# Designing a minibinder for a Corynebacterium ESAT-6-like protein

The target is an ESAT-6-like protein from Corynebacterium: MIQYNFATIAQASVDIRTTSSNINSTLDQLKSDIAPMTAEWEGESSAAYQDAQRRWDNAAAELNTVLQSVARAVEDANSRMSQINTSAANSWA

The starting binder is: DKKKKDKQPKKINRILKKQFVKIFKKYDDDIEKEVRKVDKELDSVMSQVLDPETYKELRKEVKKLLDRALKKFEKIILELEEEVEEEEEEEEEE

The two are predicted to dock like this:
Amino acid sequence: MIQYNFATIAQASVDIRTTSSNINSTLDQLKSDIAPMTAEWEGESSAAYQDAQRRWDNAAAELNTVLQSVARAVEDANSRMSQINTSAANSWA
Amino acid sequence: DKKKKDKQPKKINRILKKQFVKIFKKYDDDIEKEVRKVDKELDSVMSQVLDPETYKELRKEVKKLLDRALKKFEKIILELEEEVEEEEEEEEEE
């Protein structure tokens, strides 16, 4: 009856947290891809791209903060639905 | 050594900067794809657990925040592209 909604909501929370993890992995991979290029670039001309990477890291942290808040909102909603289902099952007995 | 920085061919510096832009664009595409999966799942899930008015407002704010964050990646890329174009023009004058 309500179990379809439970599974769907639980999967959505998992997917959002997976997205956050994938974004962190993407950031790590970007740093790895850039590292050899920054080594070739010494001095002042590399500073603009170091600044771009720092701004990218900040944007990624902001995005992850938003995703964590969304995942928590989904988890909180799922917990409320679980409590409702448990109460209904108990009253049935 | 100053030759590595100021006396290096400006052509090589421009090539490296274009490669940086390519790398940022690749990972921006990957991040956007991941966030779009969240958008789609929110449409189907949160409407089931929240009243329609609360869901509508929450979903609107979430989309606004996600879009704003994604635009910051795009702005970084655009600014880097502009720097490459400006450096090409300055190199032609020198």

All structures and binding effects here are predictions from computer-built interfaces, not measurements.

## Along binder helices 2 and 3

With the starting binder as the baseline, is K72→A with L80→D beneficial, detrimental or neutral?

Detrimental, by prediction. In binder helix 3, A72 gives up a salt bridge to target E62. D80 gains one to target R55 but loses leucine's contacts with target Y49 and A52. Either replacement could be responsible.

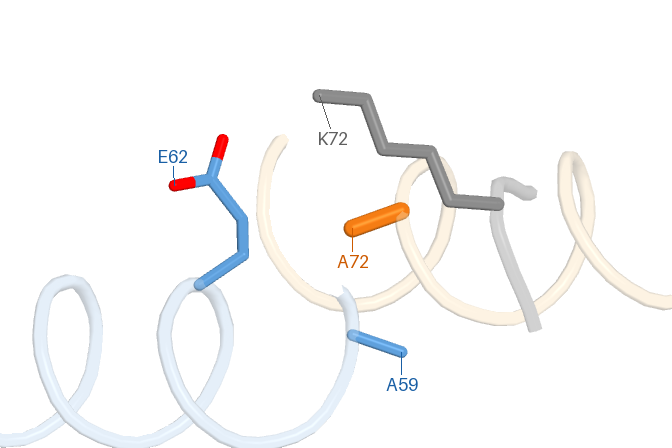
Binder K72→A beside target A59 and E62, with the old side chain gray, the new one orange and target residues blue. These views use one predicted model apiece and draw its polar contacts as dashes; only those that persist from model to model count as bonds in the text.

Should a design with F24→Y, L70→F and K72→Q bind better or worse than the baseline?

Neither; predicted binding is about the same. Binder Y24 adds hydrogen bonding to target Q53 and F70 reaches target L63, while Q72 loses the bridge to target E62. Gains and losses may cancel, and the baseline stays.

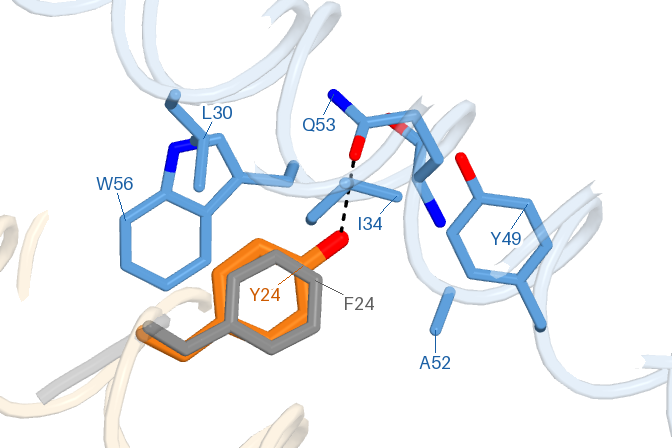
Binder F24→Y among target L30, I34, Y49, A52, Q53 and W56.

Does E34→A make a weaker or stronger partner?

Weaker, the model suggests. Binder E34, in helix 2, hydrogen-bonds to target N22, which alanine's side chain cannot do. This design cannot be placed reliably on the target, so the need for a polar contact is only an inference.

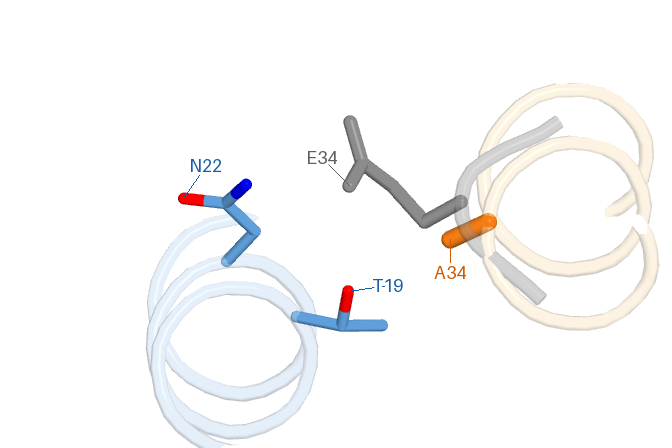
Binder E34→A near target T19 and N22.

Which label fits F24→A, K72→R and I76→V together: beneficial, detrimental or neutral?

Neutral, as computed, and none is kept. Binder A24 loses target L30, I34 and A52 but still meets W56. R72 preserves the bridge to target E62, and V76 stays against target R55 and W56. Binder F20 picks up target A52 and Q53, perhaps compensating.

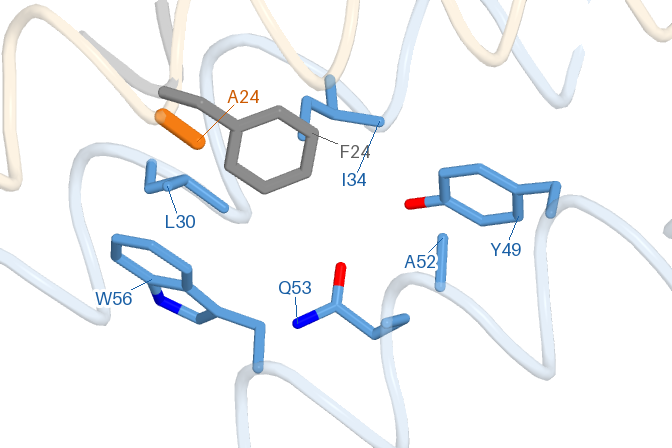
Binder F24→A among target L30, I34, Y49, A52, Q53 and W56.

## The target's W41 loop and nearby helices

If I order N13→D, I76→V and L80→Y together, should I expect better or worse binding?

Worse; predicted binding drops. Binder D13 hydrogen-bonds to target S45 instead of W41, and the bulkier Y80 meets target A48 instead of Y49 and A52. V76 retains isoleucine's partners, making the other replacements likelier causes.

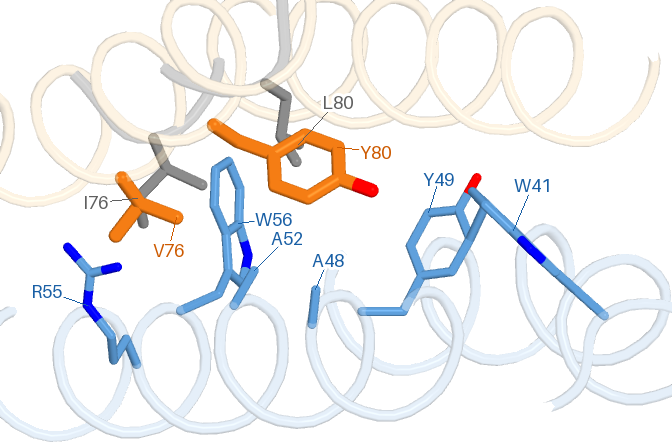
Binder I76→V and L80→Y with target W41, A48, Y49, A52, R55 and W56.

Is the design with N13→Q and V35→A a weaker or stronger partner?

Apparently neither, in the model. Binder Q13 only grazes target W41, losing the hydrogen bond, and A35 leaves target L63 to brush target T19 and I23. Neither original contact seems essential, though the baseline stays.

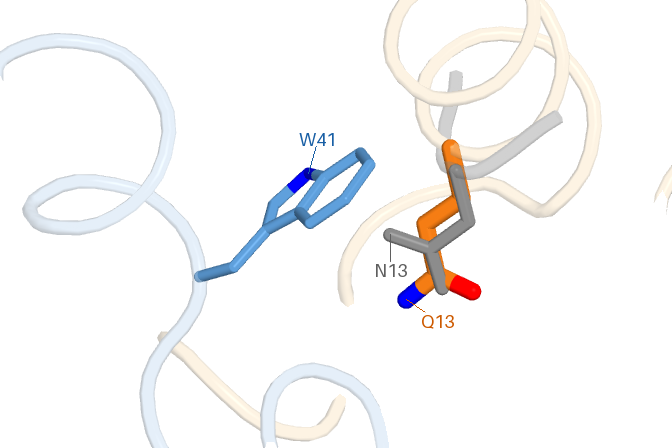
Binder N13→Q beside target W41.

Are F20→M, F24→I and E34→I jointly beneficial, detrimental or neutral?

Detrimental, by prediction. They remove binder rings that cover a hydrophobic patch including target I34, Y49 and W56, along with the polar partner of target N22. No dependable arrangement emerges to show which loss matters.

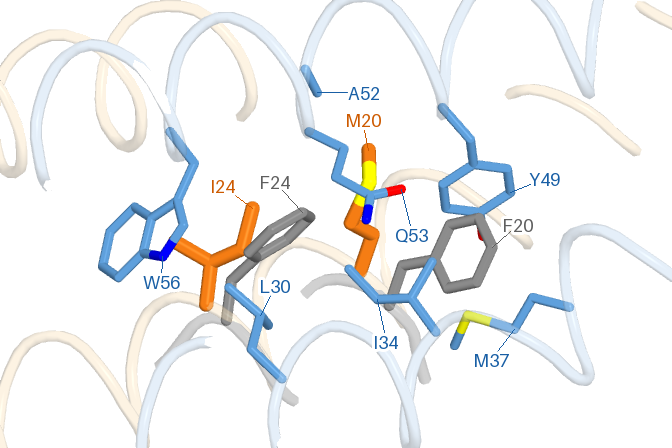
Binder F20→M and F24→I with target L30, I34, M37, Y49 and W56.

Would a design carrying F20→W, F24→M and L65→N bind the target better or worse than the baseline?

Neither; computed binding is about the same, so none carries forward. Binder W20 covers target I34, Y49 and A52, M24 retains target W56, and N65 still meets target V66. A ring at position 20 may help the binder tolerate less contact from position 24.

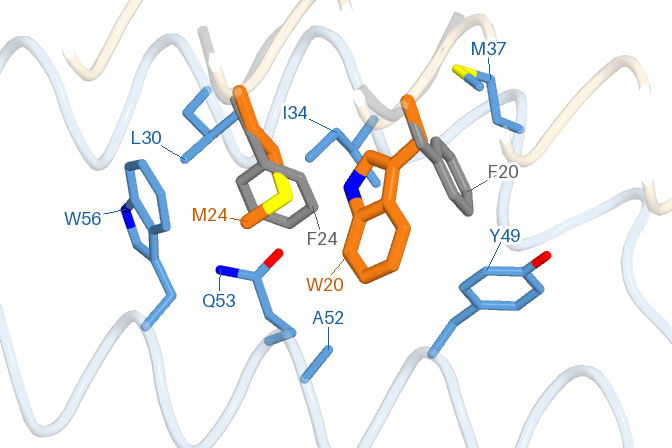
Binder F20→W and F24→M with target L30, I34, M37, Y49, A52 and W56.

Do K17→P and E34→H give a weaker or stronger partner?

Neither, the prediction suggests, and the baseline stands. Binder P17 loses lysine's contacts with target W41 and Y49, and proline generally strains helices, yet no net cost appears. H34 still lies against target N22, so another sizeable polar residue may serve there.

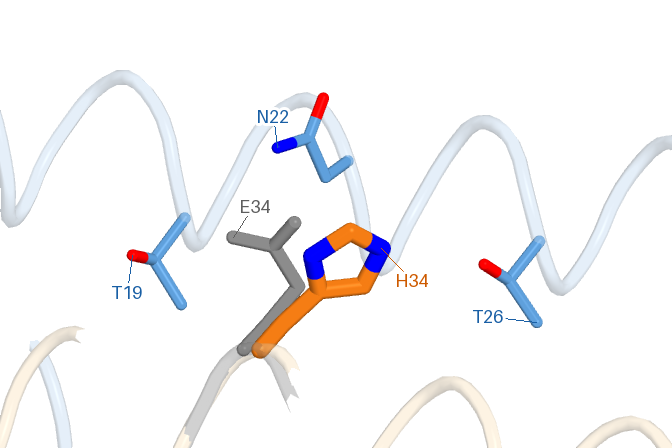
Binder E34→H near target T19, N22 and T26.

## Around target W56 and Y49

Is I76→Q alone beneficial, detrimental or neutral?

Detrimental, as modelled. Binder I76 rests against target A52, R55 and W56, whereas glutamine keeps only R55. The binder shifts, and its N13 and K17 lose target W41. Glutamine plausibly surrenders hydrophobic contact without enough in return.

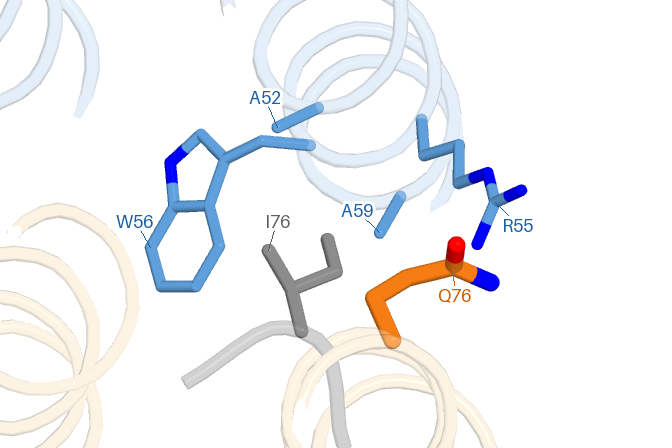
Binder I76→Q beside target A52, R55, W56 and A59.

Should the F73→M design bind better or worse than the baseline?

Better; predicted binding improves, and this becomes the baseline. Binder M73 keeps target W56, A59 and A60, while binder L70 takes up target L63 and F24 gains target Q53. Flexible methionine may fit this hydrophobic surface more easily than a rigid ring.

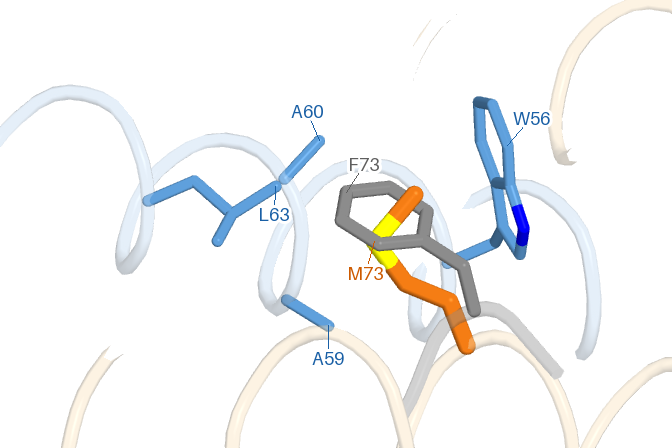
Binder F73→M against target W56, A59, A60 and L63.

Does adding K5→R, D6→K and K17→N make a weaker or stronger partner?

Weaker, it appears from the model. In binder helix 1, R5 reaches target E42, while K6 loses aspartate's faint contact with target E42, G43 and E44. N17 keeps target Y49 but loses W41. These small changes do not clearly explain the drop.

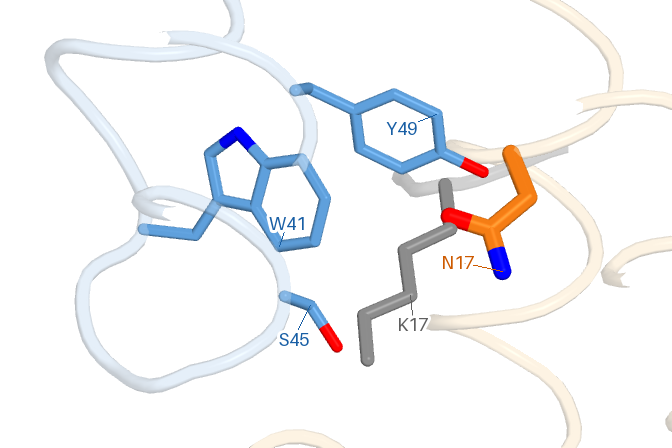
Binder K17→N near target W41, S45 and Y49.

Is the combination of I23→T, A69→P and I76→E beneficial, detrimental or neutral?

Beneficial, by prediction, and all three join the baseline. Binder E76 forms a salt bridge to target R55 and stays against W56, so its charge may supply what glutamine lacks. T23 adds target M37 and P69 adds target E62, so no replacement earns sole credit.

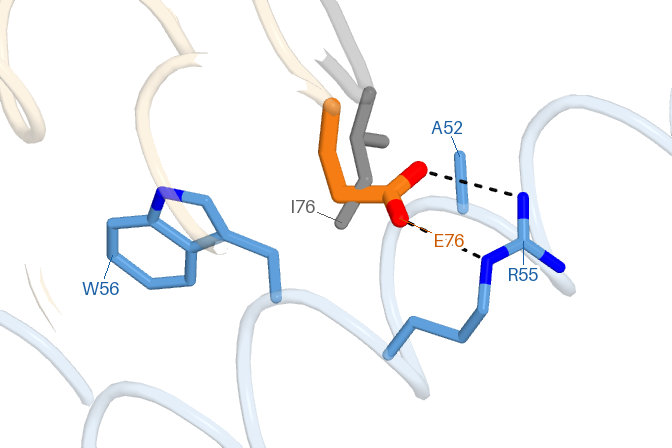
Binder I76→E beside target A52, R55 and W56.

## The length of binder helix 2

If I order F24→L, Y27→I and M73→L together, will binding be better or worse?

Far worse; predicted binding drops sharply. In the baseline, binder Y27 lies across target T26, Q29 and L30 and hydrogen-bonds to D33, while binder F24 and M73 both touch target W56. The branched replacements lack the rings, the hydroxyl and methionine's reach. These losses may matter, but the modelled complex is too uncertain to tell.

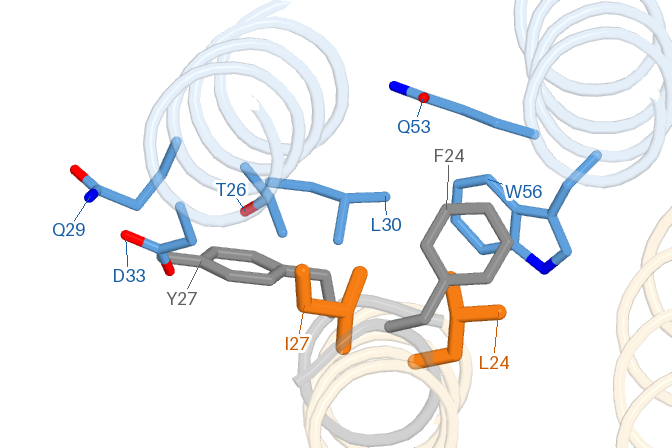
Binder Y27→I and F24→L with target T26, Q29, L30, D33, Q53 and W56.

Is the design with F20→Y and E34→Q a weaker or stronger partner?

Stronger, the model suggests, and it becomes the baseline. Binder Y20 keeps the ring's contacts with target I34, T38, W41 and Y49 and adds a hydrogen bond to Q53. Binder Q34 hydrogen-bonds to target T26, where glutamate only skims target T19 and N22. Either bond may help, as may a bridge gained between binder E79 and target R55.

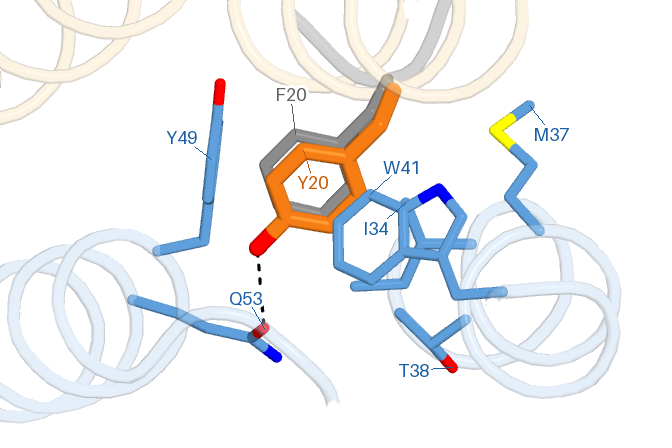
Binder F20→Y among target I34, M37, T38, W41, Y49 and Q53.

Are V49→L and E83→L beneficial, detrimental or neutral together?

Neutral, as computed, and neither is kept. Binder L49 adds target N5 to I9, and L83, in helix 3, adds target A48 to Y49. Extra contact at these edges seems to offer little.

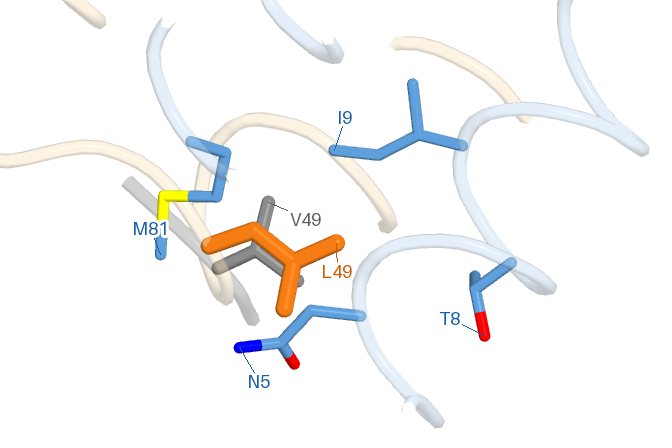
Binder V49→L near target N5, T8, I9 and M81.

Should K17→N with E41→S bind better or worse?

Neither; predicted binding is about the same, and the baseline stays. Binder N17 trades lysine's packing against target W41 for a hydrogen bond and keeps Y49. S41 removes a negative charge near target D15 but also loses that contact, perhaps an even exchange.

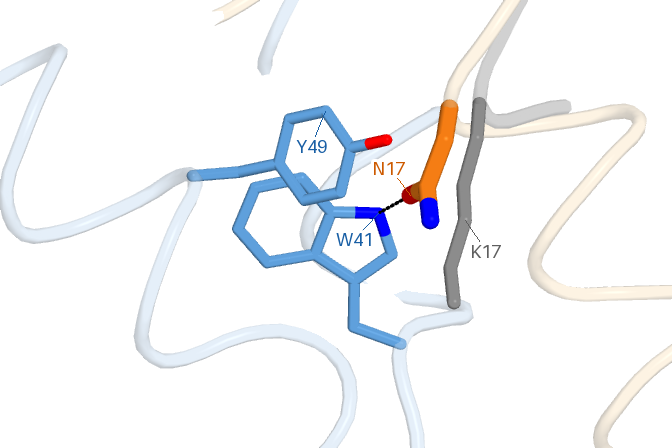
Binder K17→N beside target W41 and Y49.

## The whole interface

The best design carries F20→Y, I23→T, E34→Q, A69→P, F73→M and I76→E, and is predicted to bind far better than the start.

Its sequence is: DKKKKDKQPKKINRILKKQYVKTFKKYDDDIEKQVRKVDKELDSVMSQVLDPETYKELRKEVKKLLDRPLKKMEKEILELEEEVEEEEEEEEEE

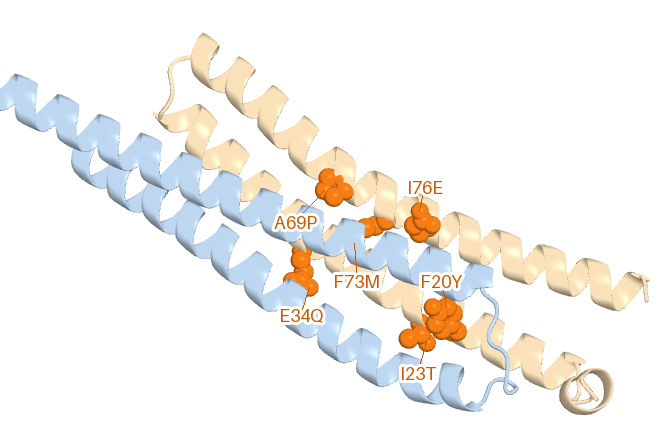
The final complex, with the target pale blue, the binder pale orange and side chains that differ from the start as orange spheres.

What does this target want from a binder?

On helix 2, the predictions favor aromatic residues at 20, 24 and 27 over the patch around target L30 and I34, with tyrosines at 20 and 27 bonding to target Q53 and D33. Position 24 tolerates smaller residues in some combinations. Binder position 34 appears to suit a polar side chain long enough to reach target N22 or T26.

On helix 3, they favor methionine at 73 against target W56, the only gain traced to a single replacement. They also favor, less certainly, glutamate at 76 facing target R55 and leucine at 80 against target Y49 and A52.

They disfavor alanine at binder position 34, glutamine at 76, and combinations that strip two of the rings at 20, 24 and 27 at once.